# Designing a minibinder for ribosomal protein uL29

A phenylalanine juts from a helix of large ribosomal subunit protein uL29 of a Nitrospinota bacterium, offering its ring to a 75-residue minibinder. All structures here are computer models, and effects on binding are predicted from those models, not measured.

Target sequence: MKMTEVRELAAAELEEKERELRTELFNLKFRKASGQLDNTAQIRNIRRDLARFVHSKNERWGQAADASSEEN

Starting binder: SPSAEEVEIRLVREDLERAQQILQPAQQQLRRLRRSGDPDSEDYRQQERIVRAIKKMIREYRRELRELEAALASQ

In silico complex, binder last:
């Protein structure tokens, strides 16, 4: 398996994970707004973690794309 | 590329838009149930709670967005 193929799989897996975390966050916020969730610190922590995750992903793959012909 | 703070703002803005998109059909369903003439029905009460929760989410997202944007602008 080529290194390019490994990086493409990792990028796709990161995007899928990001989508899953965003859906979980939205649902938790709905549960909070409807009175079904007591721990609001959980929501803030997840959102911060997601933003750091996305930022780190962009730096890792964005920097590689700038320095090479690697795509996504 | 965007900083972690800029990513957080984008995520909140996108979730606000998502909440706004689901509000309209939820309000339409509430109006349909109201036409049944039974405001004590469980279906009507449950839909009322759903609409209220979505409106609360929207207000909270707008507040969070203002706070994040103000914090970024002060940097």
């Amino acid at each position: 398996m080529k290194m390019t193929e490994v990086r493409e799989l990792a990028a796709a897996e990161l995007e899928e994970k990001e989508r899953e975390l965003r859906t979980e966050l939205f649902n938790l916020k709905f549960r909070k707004a409807s009175g079904q969730l007591d721990n609001t610190a959980q929501i803030r922590n997840i959102r911060r973690d997601l933003a750091r995750f996305v930022h780190s992903k962009n730096e890792r793959w964005g920097q590689a794309a700038d320095a090479s012909s690697e795509e996504n | 590329s965007p900083s972690a703070e800029e990513v957080e703002i984008r995520l909140v803005r996108e979730d606000l838009e998502r909440a706004q998109q689901i509000l309209q059909p939820a309000q339409q369903q509430l109006r349909r149930l109201r036409r049944s003439g039974d405001p004590d029905s469980e279906d009507y009460r449950q839909q009322e709670r759903i609409v209220r929760a979505i409106k609360k989410m929207i207000r909270e997202y707008r507040r969070e967005l203002r706070e994040l944007e103000a914090a970024l602008a002060s940097q």

That ring is the target's Phe26, with Lys29 and Phe30 nearby. The binder's first helix runs from there past the target's Arg22, Arg47, Ala51 and His55, while its second crosses Phe30 and Lys29. Each variant is made from the current lead, initially the starting binder, and compared with it.

1. Up, down or flat: where does A4N/D15I send predicted binding? Far down. In the binder's first helix, Ala4 rests against the target's His55, and Asp15 forms a salt bridge with its Arg22. The variant adds polar bulk at one site and removes a charge at the other. It has no reliable modelled placement, and either replacement could be responsible.

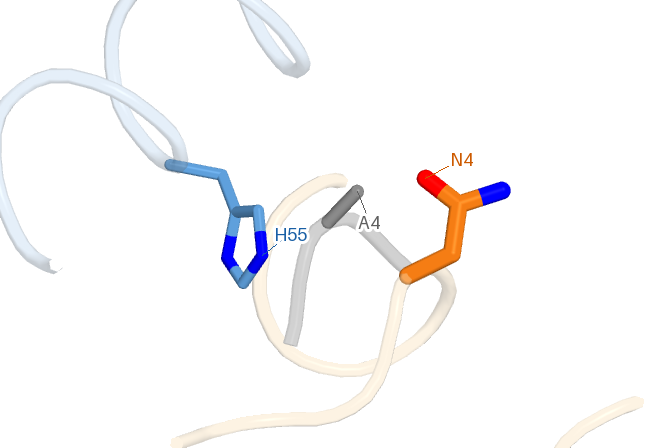
A4N near the target's His55, with the variant laid onto the earlier pose; close-ups show old side chains in gray, new ones in orange and target residues in blue. Here and below, any dashes link polar atoms that lie close in one sampled model; the text counts only contacts that most of the models share.

2. Is P2V/E64K predicted to bind more tightly than the current lead? No, less tightly. The backbone of the binder's Pro2 hydrogen-bonds to the target's His55, and Glu64, in the second helix, pairs with the target's Lys29 and Arg47. A lysine between those positive charges may be repelled, but the variant's pose is too uncertain to tell.

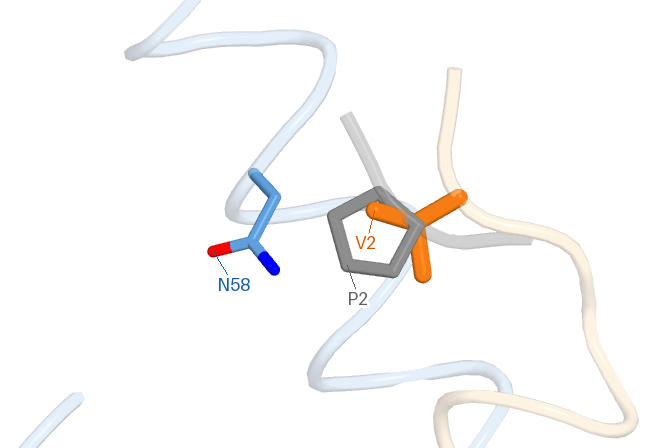
P2V near the target's Asn58, with the variant laid onto the earlier pose.

3. Would you say P25N pushes predicted affinity up or down? Neither, it seems. Neither proline nor asparagine at this first-helix position steadily touches the target. Some contacts near the binder's N-terminus lapse without apparent cost, and the lead stays.

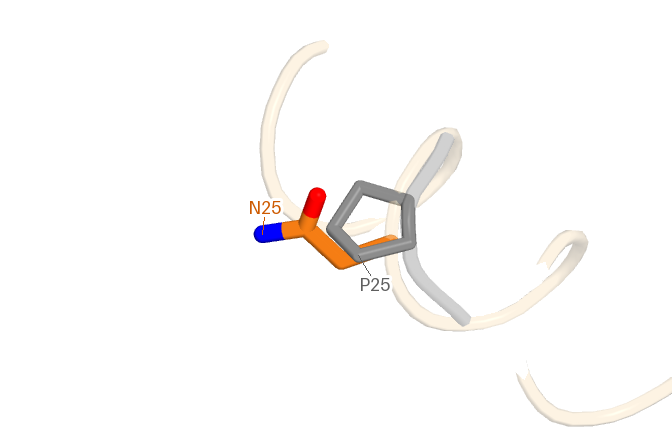
P25N, with the old binder laid onto the new pose and no target residue close enough to draw.

4. Would you expect E14Y/K56Y to loosen the binder's modelled hold? Yes, it loosens. The binder's Glu14 makes a salt bridge with the target's Arg22, and Lys56 leans on its Ala33. Tyrosine cannot keep that charge pair, a plausible cost, though no dependable pose emerges and the replacements cannot be judged separately.

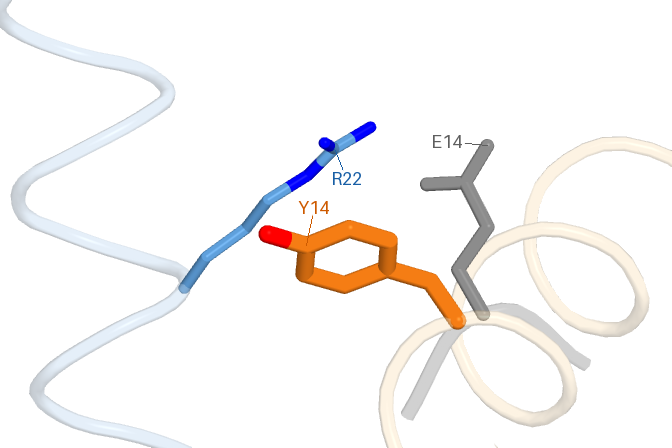
E14Y beside the target's Arg22.

5. Does E8V/A53H improve the predicted fit? No, binding is computed to be far worse. The binder's Glu8 pairs with the target's Arg47, while little Ala53 nestles against the target's Phe30, Ala33 and Ser34. Lost charge, crowding by histidine or both could explain why the model finds no convincing arrangement.

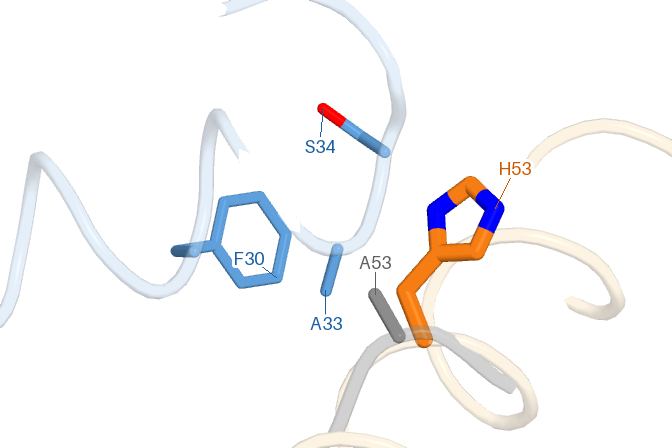
A53H among the target's Phe30, Ala33 and Ser34.

6. Following S3L/R18Y, how does predicted binding compare with the current lead's? It is worse. The binder's Leu3 meets the target's His55, which serine only grazed, and Tyr18 lies against Phe26 as arginine did. However, the binder loses Pro2's hydrogen bond to His55 and Glu60's salt bridge to Lys29, which may outweigh the added packing.

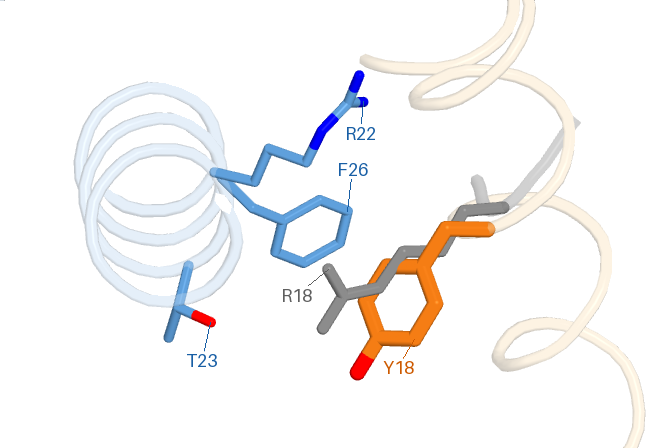
R18Y near the target's Arg22, Thr23 and Phe26.

7. Does V7I/E60Q move predicted binding up, down or nowhere? Up. The binder's Ile7 keeps valine's contacts with the target's Ala51 and Val54 and also reaches His55. Gln60 trades salt bridges with the target's Lys29 and Lys32 for a hydrogen bond to Lys29, and the binder's Ala4 gains contact with Arg52. Fuller nonpolar packing may help, although neither replacement is tested alone. Both are carried forward.

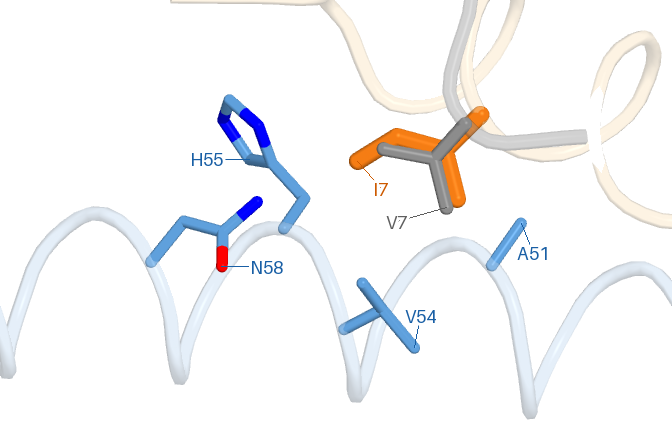
V7I beside the target's Ala51, Val54, His55 and Asn58.

8. Should R18Q bind more tightly than this new lead? No, it is predicted to bind far less tightly. The long side chain of the binder's Arg18 lies against the target's Phe26, and arginine generally suits aromatic faces. Shorter, neutral glutamine may cover the ring less well, but there is no trustworthy pose to confirm this.

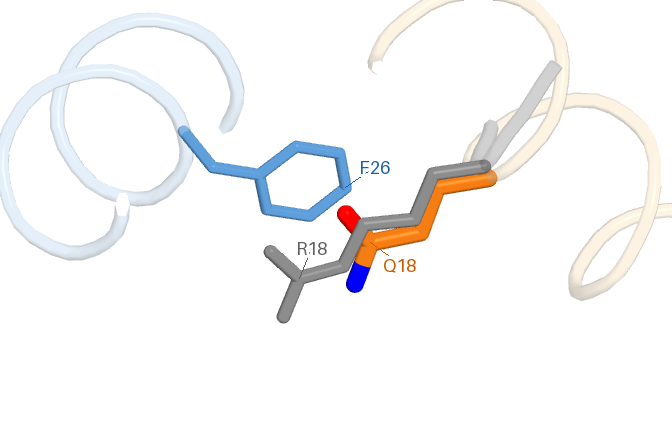
R18Q beside the target's Phe26.

9. Which way do you think R10Q/L11I pushes predicted affinity? Up. The binder's Arg10 only brushes the target's Val54, and Gln10 makes no steady contact. Ile11 keeps leucine's contacts with the target's Leu50 and Ala51 but leaves Arg22, and the binder's Ala4 leaves Arg52. These contacts do not explain the gain, though shedding a positive charge near a basic surface might. Both replacements join the lead.

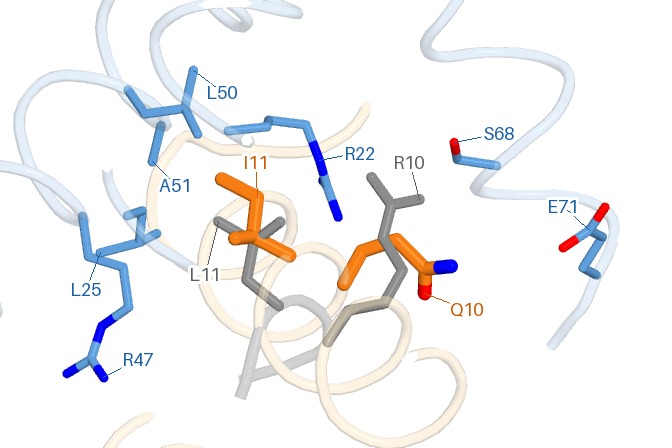
L11I and R10Q, with the target's Arg22, Leu25, Arg47, Leu50 and Ala51 among the residues drawn.

10. Is Y61R likely to weaken the modelled grip? Yes, greatly. The binder's Tyr61, in the second helix, touches the target's Phe26 and Lys29. Arginine gives up Phe26 and sets a positive charge beside Lys29, suggesting repulsion. The binder's Asp15 also switches its salt bridge from Arg22 to Lys29, while Val12 leaves Arg47 and Glu14 stops packing against Arg22.

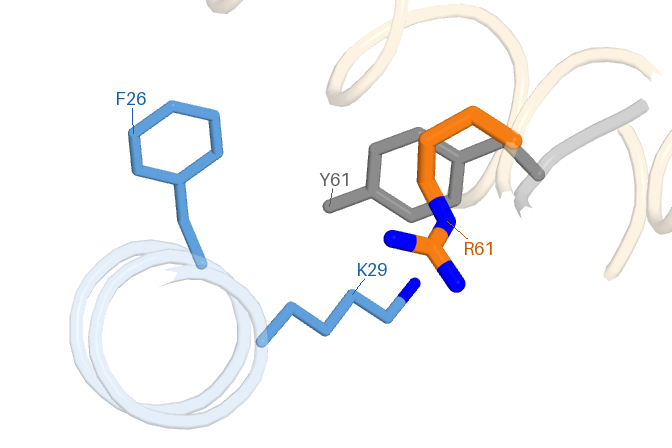
Y61R beside the target's Phe26 and Lys29.

11. Does I7Q/R18W make the modelled surfaces more complementary? No, predicted binding is much worse. Glutamine puts a polar group where the binder's Ile7 covers the target's Ala51, Val54 and His55, and tryptophan brings a bulky ring to the position facing Phe26. Either could disrupt the fit, and the model cannot place the variant with confidence.

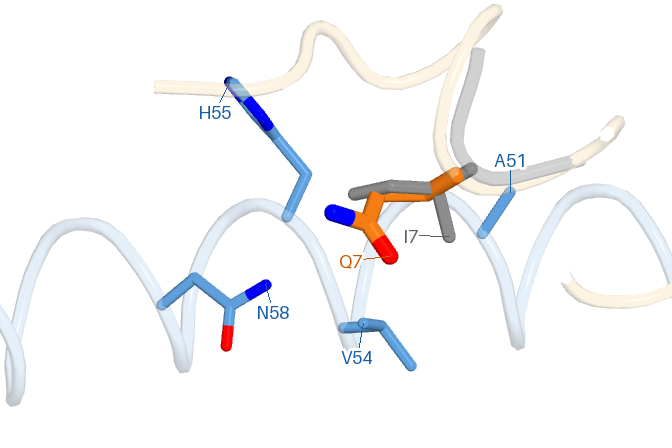
I7Q near the target's Ala51, Val54, His55 and Asn58.

12. With R18Q made on the lead that now carries Gln10 and Ile11, how does predicted binding compare? It is worse. The binder's Gln18 still touches the target's Phe26, but its Tyr61 no longer does. Arginine may help this lead gather its side chains around the ring.

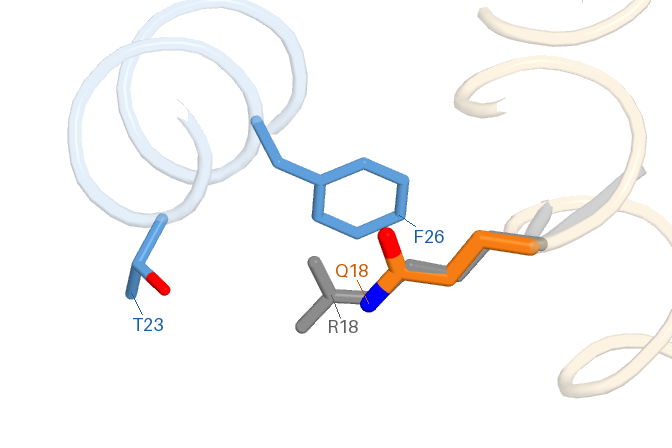
R18Q near the target's Thr23 and Phe26.

13. Is the predicted effect of A4V/V12T up, down or flat? Flat. The binder's Val4 adds the target's Ala51 and Arg52 to alanine's contact with His55. Thr12 only skims Arg47, which valine pressed against, and the binder's Leu68 now meets that arginine. Gains and losses may cancel, and the lead is unchanged.

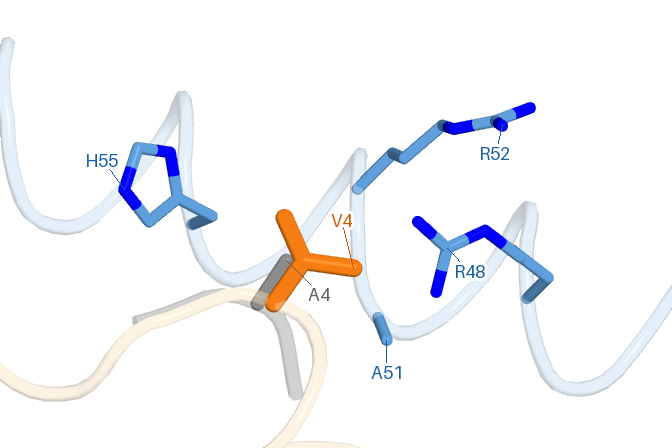
A4V among the target's Arg48, Ala51, Arg52 and His55.

14. Does R18Q/A71E bind more tightly than the current lead in the model? No, less tightly. Late in the second helix, the binder's Glu71 forms a salt bridge with the target's Arg44, where alanine had no steady partner. Gln18 still meets Phe26, but the binder's Tyr61 again loses it. The new charge pair does not appear to offset R18Q.

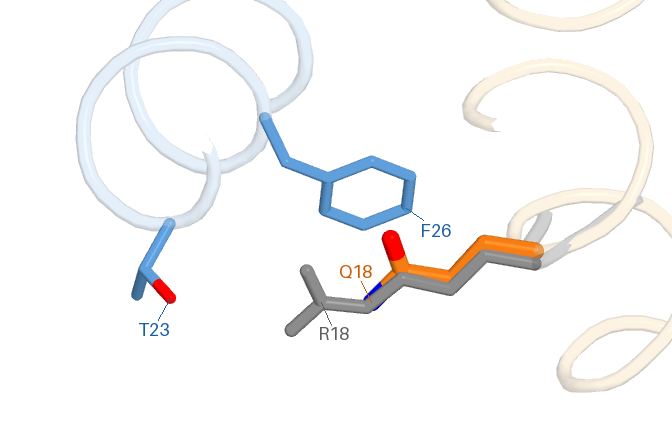
R18Q with the target's Thr23 and Phe26.

15. What is your view: does Y61N raise or lower predicted affinity? It raises it. The binder's Asn61 gives up tyrosine's packing against the target's Phe26 and Lys29 and hydrogen-bonds to Lys29 instead. The binder's Glu8 gains contact with Ala51, and Gln60 with Lys32. Asp15 switches to Lys29, and Val12 and Glu14 lose packing, just as with Y61R. The difference therefore probably lies in offering Lys29 a neutral hydrogen-bond partner instead of a like charge. This variant becomes the lead.

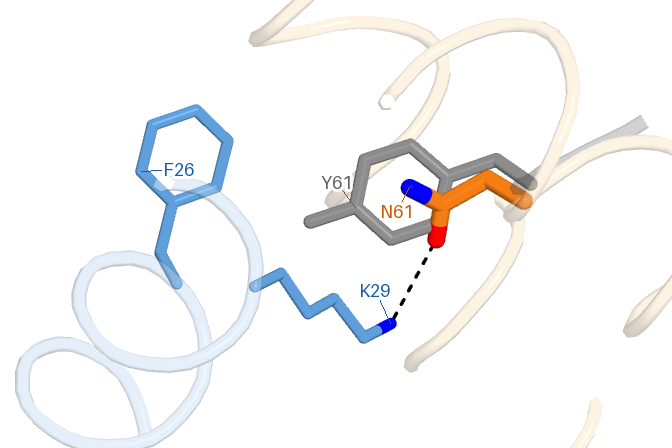
Y61N beside the target's Phe26 and Lys29.

16. Would you expect S3T/R18Q to loosen the predicted hold? No, it is about the same. The binder's Thr3 grazes the target's His55 as serine did, and Gln18 stays against Phe26. Arginine may matter less now that there is no Tyr61 to keep against the ring, although S3T could also be compensating. Neither replacement is kept.

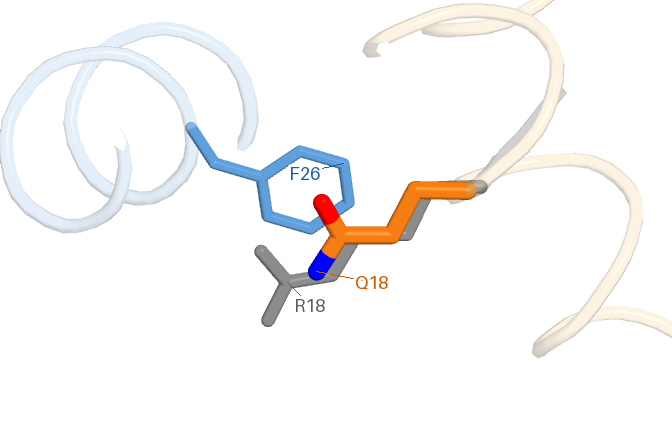
R18Q next to the target's Phe26.

17. Does I22M/S41G improve the modelled match to the target? No, predicted binding is essentially unchanged. The binder's flexible Met22 keeps isoleucine's contact with the target's Phe26 and extends to Phe30, while loop position 41 has no steady contact as serine or glycine. The extra reach brings no evident benefit, so the lead stays.

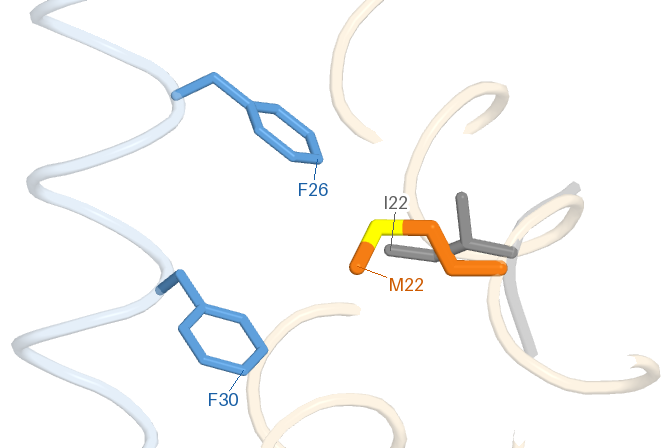
I22M beside the target's Phe26 and Phe30.

18. After K56L, how does the binder's predicted affinity compare with the current lead's? It is comparable. The binder's Leu56 touches the target's Ala33 just as lysine did, suggesting that a hydrocarbon chain is enough here. The binder's Gln60 slips off Lys32 at little apparent cost. The replacement is not adopted.

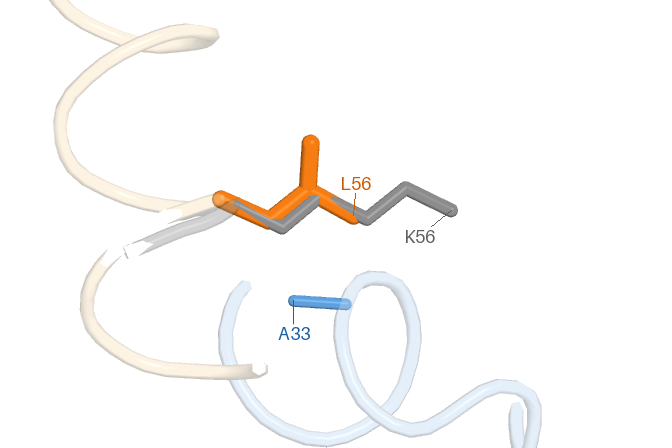
K56L beside the target's Ala33.

19. Up, down or flat: what does E8M do to predicted binding? It goes sharply down. The binder's Met8 preserves contact with the target's Arg47 and Ala51 but cannot make glutamate's salt bridges to Arg47 and Arg48. The binder's Leu68 and Gln60 also lose Arg47 and Lys32, respectively. With local packing retained, the missing negative charge is the likely cause.

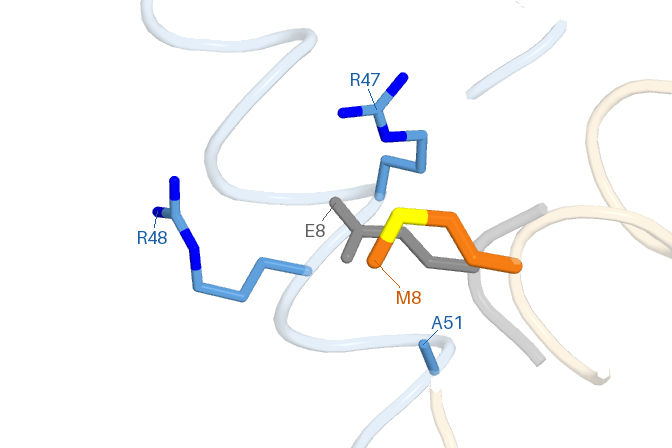
E8M among the target's Arg47, Arg48 and Ala51.

The best design is variant 15, which carries V7I/R10Q/L11I/E60Q/Y61N. Its interface is modelled with confidence, and it is predicted to bind far better than the starting binder.

Final binder: SPSAEEIEIQIVREDLERAQQILQPAQQQLRRLRRSGDPDSEDYRQQERIVRAIKKMIRQNRRELRELEAALASQ

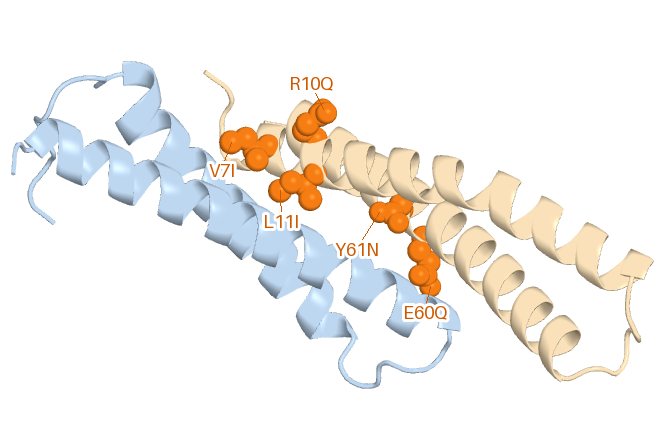
The final complex, with the target pale blue, the binder pale orange and side chains that differ from the start as orange spheres.

The predictions favor a binder that covers the target's nonpolar patches and complements the positive charges around them. Isoleucines at binder positions 7 and 11 suit the surface formed by the target's Leu50, Ala51, Val54 and His55. The binder's Arg18, Ala19, Ile22 and Met57 surround the target's Phe26, while Met57 and small Ala53 meet Phe30.

The clearest predicted need for charge is the binder's Glu8, facing the target's Arg47 and Arg48. The best design also pairs its Glu14 with the target's Arg22, Asp15 with Lys29, and Glu64 with Lys29 and Arg47. A small, neutral hydrogen-bond partner for Lys29 is favored at binder position 61, and glutamines are accommodated at 10 and 60.

The predictions argue against removing the charge at binder position 8 or placing a positive one beside the target's Lys29. Arginine remains the safer choice at binder position 18. Variants with bulk at 53 or polarity at 7 also fare poorly, though each carries a second replacement. Added contacts alone, as at binder positions 4, 22 and 71, are no guarantee of tighter predicted binding.